User: The residue that stands out at this site is a tryptophan on the target, in a strand that follows an acidic loop and leads into an isoleucine and a proline. The target is a DUF3244 domain-containing protein from unclassified Bacteroides, and the binder is a nanobody, numbered straight along its chain.
Target sequence: MMKQILLMIGALFIYSLSFSMTQAPGKKIILKGGNTLIPSSSVQVTLDKDKTLTTTFNKDMDNVTITIKKQSGEVISIENMDAKEWDICPTNIPDYKEGEYIIEISTPDGELEGQF
Starting nanobody: QVQLQESGGGTVQPGGSLKLSCSAAPEFFRSVLDMGWFRQAPGQEREFVAGIYLSIDLTYYADSVKGRFTISRDNAMNAVYLQMNSVKAEDTAVYYCAAKLRSEGYVSRDDFDYWGQGTQVTVSS

Here is the predicted structure of the unmutated complex.
């Protein structure tokens, strides 16, 4: 019987992403939840002055559902997508009142949630 | 009707620099969600080069040009630029400016509705 010895070669390249990113105007929404497969850094969510909530994808993510709803349960939008890095999903929030909304970002691997 | 006009193409030596411009009318530019640069060499499919989401000032690049090309905007001139540095022979192509108007819902980085006529870039010694 032969035993296979696994040699671990630890050569880690950490590439700095070589891109120019300007801070978006408006408010970043804090996301909770996630896990090692979909950390909260997988997306960025911002609310701009026109009350448009924009989700930006920082990596490829398949079978994503973005749900925006009021805390009362009224659904404002549902979008399903297979997103690539740098894709976005903007949604205008009619009659915006601060603190009354939830964004849920759901995939087969987990879920992220934010209030705004 | 042509909404986007490219300029700045020409011949450049390997390792040199060139700056492309894409301009639009002010009212068109105010309505743009996303602008980008694409290129097509003879016998090749059109490929993405660089993009900018104007509403959030987010730039993104194809791997083949990262660190060499920079996309930027000039709101006063209603323009987007592509600064091409350290150019290589494989950068030879017709470069197209493209735009996507503001919309609601999911937007792919490859989803563009308006295209310029293109400007030739030739990298030769």
């Amino acid at each position: 019987m032969m035993k296979q010895i696994l040699l671990m070669i630890g050569a880690l390249f950490i590439y700095s992403l070589s891109f120019s990113m300007t801070q978006a105007p408006g408010k970043k929404i804090i996301l909770k939840g996630g896990n090692t497969l979909i950390p909260s850094s997988s997306v960025q969510v911002t609310l701009d002055k026109d009350k448009t909530l924009t989700t930006t994808f920082n990596k490829d993510m398949d079978n994503v559902t973005i749900t925006i709803k009021k805390q009362s349960g009224e659904v404002i939008s549902i979008e399903n997508m297979d997103a690539k890095e740098w894709d976005i999903c903007p949604t205008n929030i009619p009659d915006y009142k601060e603190g009354e909304y939830i964004i849920e970002i759901s995939t087969p691997d987990g879920e992220l949630e934010g209030q705004f | 009707q042509v909404q986007l006009q490219e300029s700045g193409g020409g011949t450049v030596q390997p390792g040199g620099s060139l700056k492309l411009s894409c301009s639009a009318a002010p009212e068109f530019f105010r309505s743009v969600l996303d602008m980008g640069w694409f290129r097509q060499a003879p016998g090749q499919e059109r490929e993405f080069v660089a993009g900018i989401y104007l509403s959030i000032d987010l730039t993104y690049y194809a791997d083949s040009v990262k660190g060499r090309f920079t996309i930027s905007r000039d709101n006063a001139m209603n323009a987007v630029y592509l600064q091409m540095n350290s150019v290589k022979a494989e950068d030879t192509a017709v470069y197209y400016c493209a735009a996507k108007l503001r919309s609601e819902g999911y937007v792919s980085r490859d989803d563009f509705d308006y295209w310029g006529q293109g400007t030739q870039v030739t990298v030769s010694s």
How does the nanobody meet that tryptophan, and how far can the answers be trusted?

Advisor: The structures and the effects on binding are all computed, plausible estimates from a prediction model rather than measurements. In the modelled complex, the binder's Tyr53, Leu58 and Tyr60 pack on the target's Trp86. CDR3 runs alongside: Gly105 and Val107 pair backbone to backbone with target Pro90 and Ile88, while Tyr106 reaches Met81, Ala83 and Asp87. This starting design is the first incumbent.

User: Take Leu33Asn plus Tyr106Glu, one mutation in CDR1 and one in CDR3. Is the pair tolerated without loss of affinity?

Advisor: No, a large loss of affinity is predicted, and the incumbent stays. Leu33 packs on target Ile88; Tyr106 packs on Met81, Ala83 and Asp87 and hydrogen-bonds to Asp87 and the backbone of Asp82. With both replaced, the model finds no placement it trusts. Glu106 would probably put negative charge near those two aspartates, but the pair doesn't show which mutation does the harm.

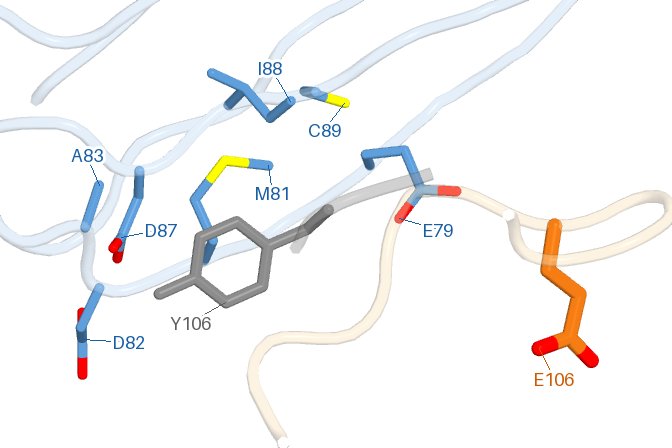
Tyr106Glu laid onto the earlier pose, with the old side chain in gray, the new one in orange, and target residues including Met81, Asp82 and Asp87 in blue. Each close-up shows one of several predicted models, with close polar atoms joined by dashes; the text goes by what most predictions agree on, which may be fewer bonds.

User: Gain, loss or no change from Tyr53Asn plus Arg109Asp, in CDR2 and CDR3?

Advisor: A large loss, by prediction, so the incumbent stays. Tyr53 packs on target Ile88 and hydrogen-bonds to the backbone of Trp86. Arg109 uses its side chain to reach the backbone of Glu85, and its own backbone bonds to Asp87. The variant has no reliable modelled pose. Swapping a positive side chain for a negative one beside Glu85 and Asp87 is a likely problem, though Tyr53Asn may share the blame.

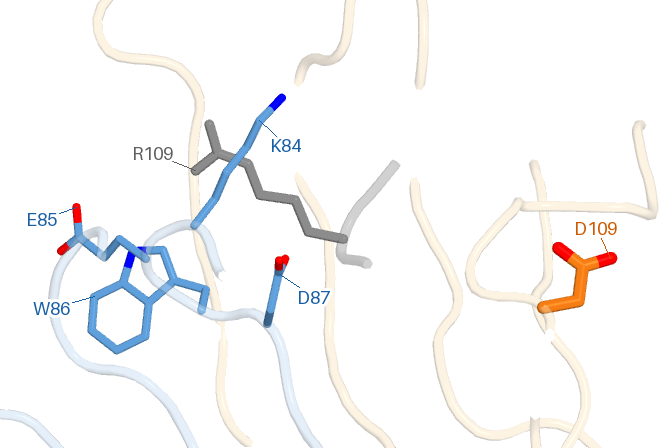
Arg109Asp laid onto the earlier pose, near target residues Lys84, Glu85, Trp86 and Asp87.

User: Now Tyr106Gly alone, which removes the side chain altogether. Is this variant a worse binder than the incumbent?

Advisor: Yes, it is predicted to bind far worse, and the incumbent stays. Tyr106's packing on target Met81, Ala83 and Asp87 has nothing to replace it, nor do its side-chain hydrogen bonds, and no dependable pose emerges. The likely reason is simply the loss of a large side chain that fills this part of the interface.

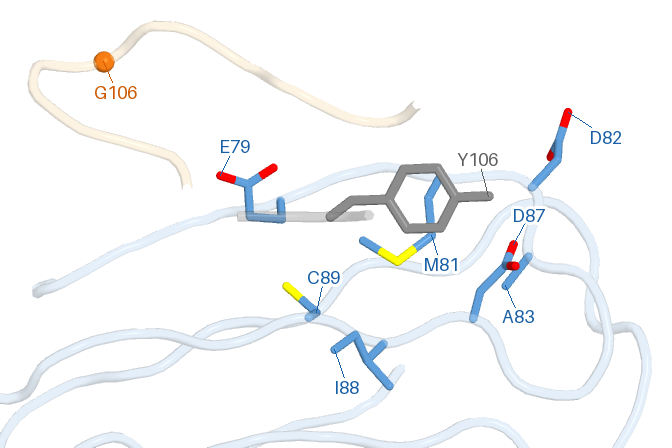
Tyr106Gly laid onto the earlier pose, near target residues Met81, Asp82, Ala83 and Asp87.

User: What about Asp57Glu in CDR2 plus Tyr106Phe, which keeps the ring but drops the hydroxyl? Does the variant retain less affinity for the target than the incumbent?

Advisor: No, it is predicted to retain about the same, so the incumbent stays. Asp57 only grazes target Thr22, whereas Glu57 packs on Pro25. Phe106 still packs on Met81, Ala83 and Asp87 but gives up the hydrogen bonds to Asp87 and Asp82. The pose shifts, and Glu104 stops packing on Thr91. The retained ring may be what matters most at 106, although a benefit from Glu57 could be hiding a cost.

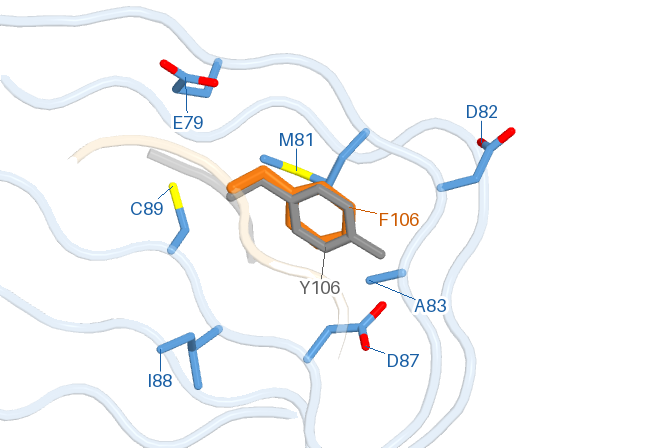
Tyr106Phe beside target residues Met81, Asp82, Ala83 and Asp87.

User: Estimate whether Thr59Tyr in CDR2 plus Glu104Ser in CDR3 improves, impairs or maintains binding.

Advisor: It likely impairs binding, a plain predicted loss, and the incumbent stays. Position 59 has no steady contact with the target before or after. Glu104 packs on target Thr91 and Asn92 and hydrogen-bonds to the backbone of Asn92; Ser104 makes only slight contact there. The smaller side chain probably reaches too little of the target, but the two mutations aren't separated.

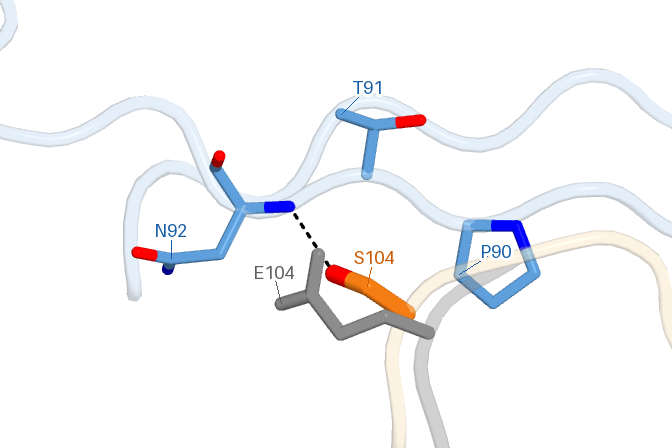
Glu104Ser beside target residues Pro90, Thr91 and Asn92.

User: Is Ser108Met, near the end of the CDR3 contact stretch, tolerated without loss of affinity?

Advisor: Yes, with predicted affinity about unchanged, so the incumbent stays. Ser108 only brushes target Asp87, and Met108 does no more. Elsewhere Val107 gains packing on Ile88 and Pro90, while Leu58 loses its packing on Trp86. A position with so little contact probably has little influence.

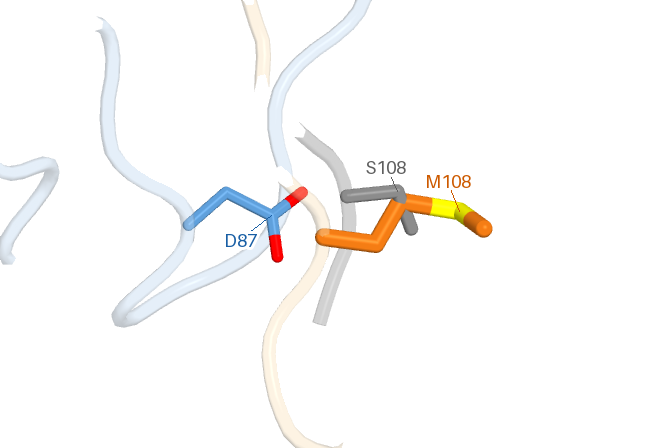
Ser108Met beside target residue Asp87.

User: Gain, loss or no change from Gly105Asp, where the incumbent has no side chain at all?

Advisor: A large predicted loss; the incumbent stays. Gly105 pairs backbone to backbone with target Pro90, and with Asp105 the model no longer gives a trustworthy pose. The added side chain probably doesn't fit where the two chains run so close.

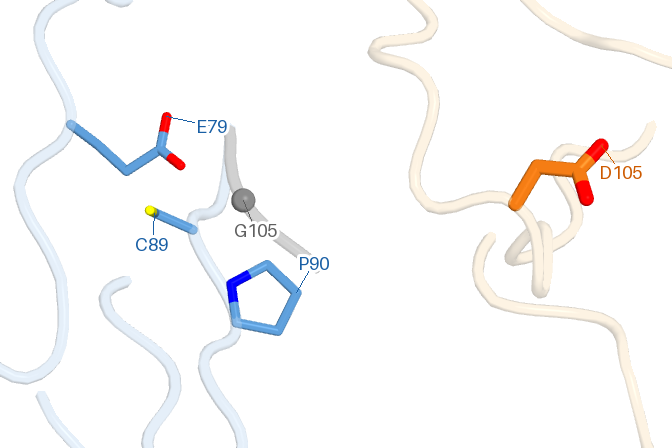
Gly105Asp laid onto the earlier pose, near target residues Glu79, Cys89 and Pro90.

User: Next along is Val107Glu. Is that variant a worse binder than the incumbent?

Advisor: Yes, it is predicted to bind worse, and the incumbent stays. The backbone pairing with target Ile88 survives, but Glu104 loses its packing on Thr91. A charged side chain is probably a poor match for the greasy surface of Ile88 and Pro90.

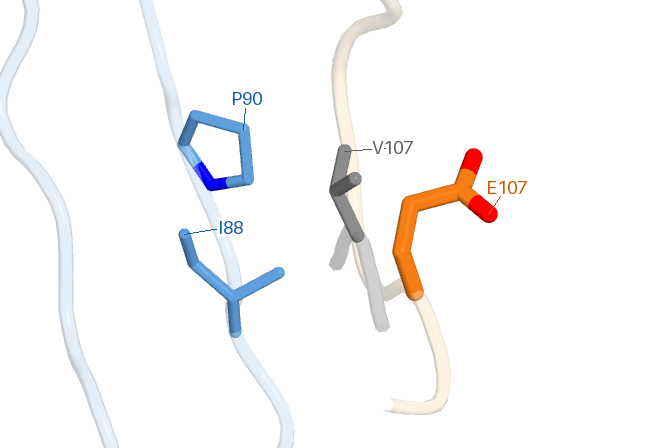
Val107Glu beside target residues Ile88 and Pro90.

User: Try Tyr106Phe by itself, without the change at 57. Does it retain less affinity than the incumbent?

Advisor: No, it retains about the same in the prediction, and the incumbent stays. Phe106 keeps the packing on target Met81, Ala83 and Asp87 and loses both side-chain hydrogen bonds, with some shift in pose. This isolates the point: the hydroxyl appears to add little overall.

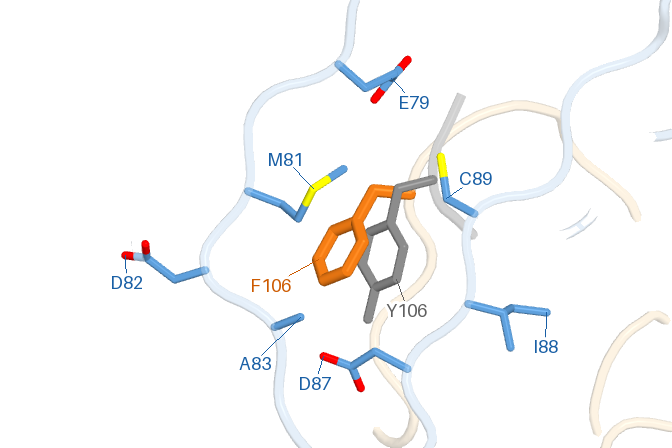
Tyr106Phe as a single mutation, beside target residues Met81, Asp82, Ala83 and Asp87.

User: Back to 104, this time with an aromatic residue. Estimate whether Glu104Tyr improves, impairs or maintains binding.

Advisor: It likely improves binding, a plain predicted gain, and this variant becomes the incumbent. Glu104's hydrogen bond to the backbone of target Asn92 goes, but Tyr104 packs on Thr52, Pro90, Thr91 and Asn92. Arg102 also gains a salt bridge with Asp50. The broader contact of a large aromatic side chain probably outweighs the lost hydrogen bond.

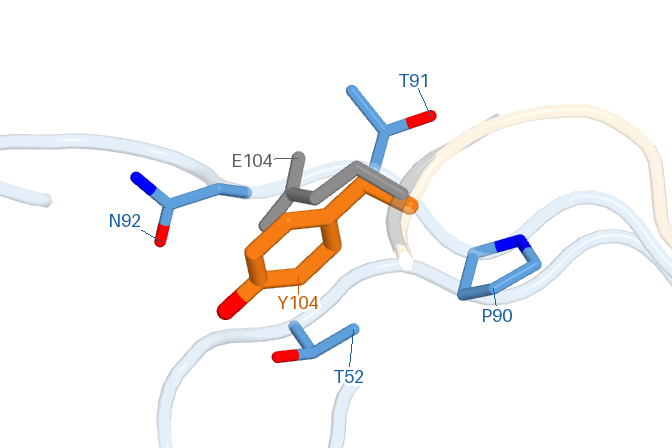
Glu104Tyr beside target residues Thr52, Pro90, Thr91 and Asn92.

User: With Tyr104 in place, is Leu33Met plus Ser103Thr tolerated without loss of affinity?

Advisor: Yes, and predicted affinity even improves, plainly so; the variant is the new incumbent. The contacts don't explain it. Met33 touches target Ile88 more lightly than Leu33 does, and Thr103 grazes Pro90 just as Ser103 does. Nor can the gain be assigned to either mutation.

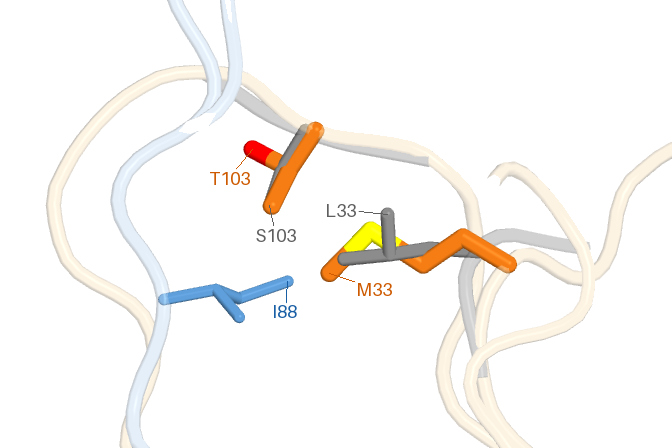
Leu33Met and Ser103Thr, with target residue Ile88.

User: On that background, gain, loss or no change from Tyr106Met, a long side chain without a ring?

Advisor: A plain predicted loss, so the incumbent stays. Met106 still packs on target Met81, Ala83 and Asp87, and Met33 and Val107 even pick up packing on Ile88 and Pro90. The side-chain hydrogen bonds go, but they go with Phe106 too, at little cost. That points to the aromatic ring as the likely missing piece.

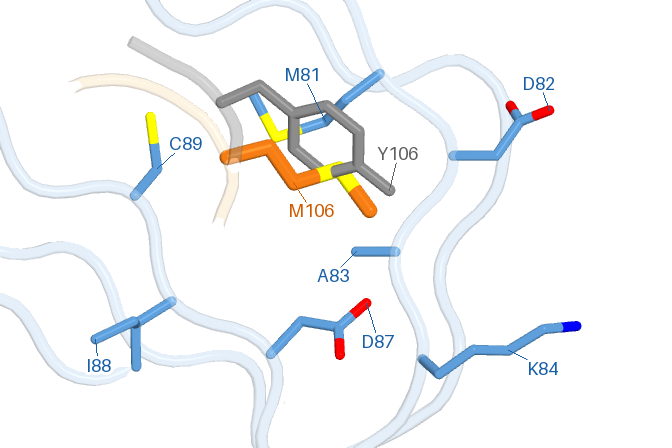
Tyr106Met beside target residues Met81, Ala83, Lys84 and Asp87.

User: Val107Leu stays greasy and adds a little size. Is it a worse binder than the incumbent?

Advisor: Yes, it is predicted to bind worse, and the incumbent stays. Leu107 keeps the backbone pairing with target Ile88 and adds packing on Ile88 and Pro90, while Met33 gains packing on Pro90. On contacts alone this should help, so they don't explain the loss.

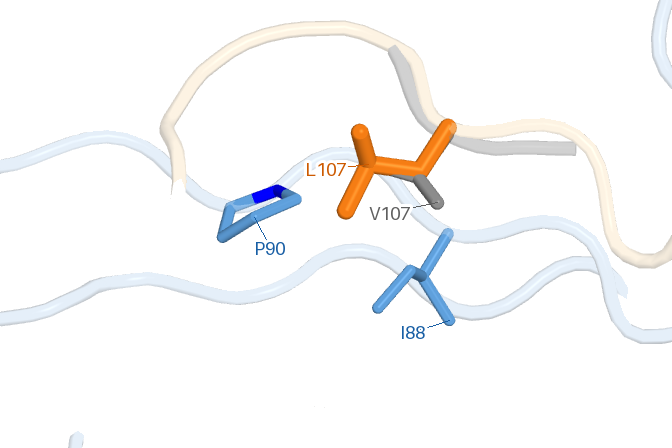
Val107Leu beside target residues Ile88 and Pro90.

User: And Gly105Phe, a large uncharged side chain at the glycine? Does it retain less affinity than the incumbent?

Advisor: Yes, far less by prediction, and the incumbent stays. Again the pairing with target Pro90 has no reliable pose to support it. Since charged Asp105 and uncharged Phe105 both fail in the model, the likely obstacle is having a side chain there, not its charge.

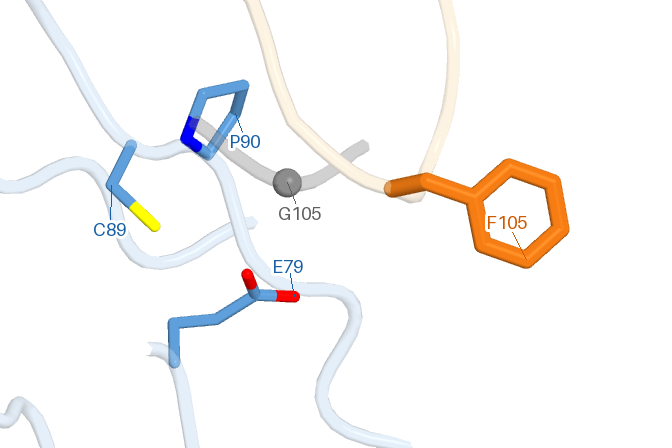
Gly105Phe laid onto the earlier pose, near target residues Glu79, Cys89 and Pro90.

User: Asp34Ser sits in CDR1, beside Met33. Estimate whether it improves, impairs or maintains binding.

Advisor: It likely improves binding, with a large predicted gain, and the variant becomes the incumbent. Neither Asp34 nor Ser34 has a steady contact with the target. Met33 now packs on target Ile88, but that one change hardly accounts for so large an effect. Losing a negative charge may help indirectly; the contacts can't settle it.

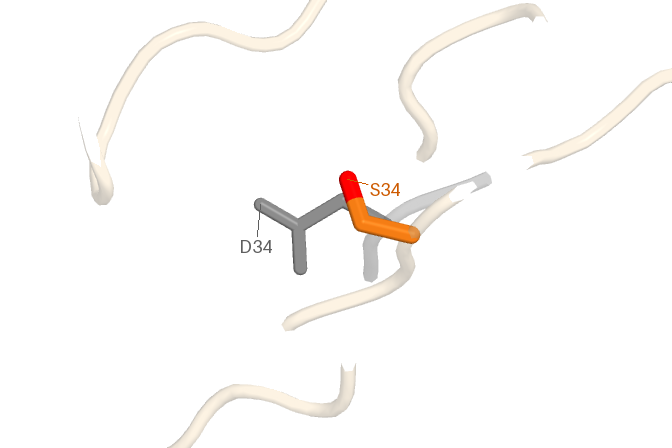
Asp34Ser, with no target residue close enough to be drawn.

User: Which design is best overall, then?

Advisor: The last incumbent, which carries Leu33Met, Asp34Ser, Ser103Thr and Glu104Tyr and is predicted to bind far better than the starting nanobody.
Final nanobody: QVQLQESGGGTVQPGGSLKLSCSAAPEFFRSVMSMGWFRQAPGQEREFVAGIYLSIDLTYYADSVKGRFTISRDNAMNAVYLQMNSVKAEDTAVYYCAAKLRTYGYVSRDDFDYWGQGTQVTVSS

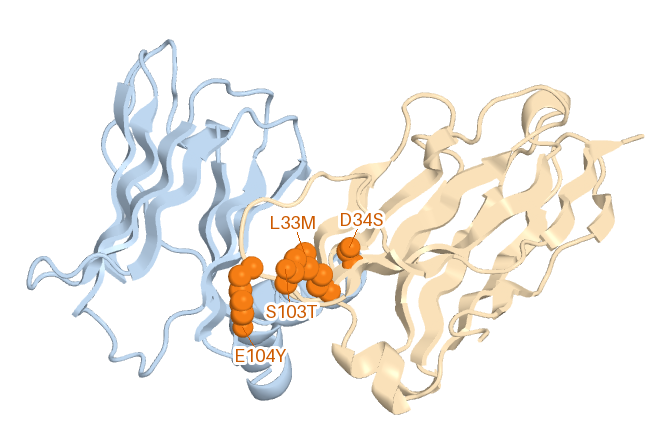
The whole final complex, with the target in pale blue, the binder in pale orange, and the side chains that differ from the start as orange spheres.

User: What does this target want from a binder?

Advisor: The predictions favor a CDR3 that pairs with the target's strand at Ile88 and Pro90, flanked by aromatic side chains. Keep Gly105 bare, since both side chains tried there fail badly. At 106, keep an aromatic ring against Met81, Ala83 and Asp87: Tyr and Phe score alike, Met is worse and Gly far worse. At 104, a large aromatic suits Thr52, Pro90, Thr91 and Asn92 better than Glu does. Keep Val107, as both Glu and Leu weaken predicted binding.

Other lessons are less certain. Acidic side chains at 106 and 109 look unwise beside the target's own acids, but each was tried only with a partner. Tyr53, Ile56 and Tyr60 hold the Trp86 side of the interface in the final model, yet none is tested alone. Met33 and Thr103 help as a pair. Ser34 is a reminder that a residue without direct contact can still matter, so contacts alone are an incomplete guide.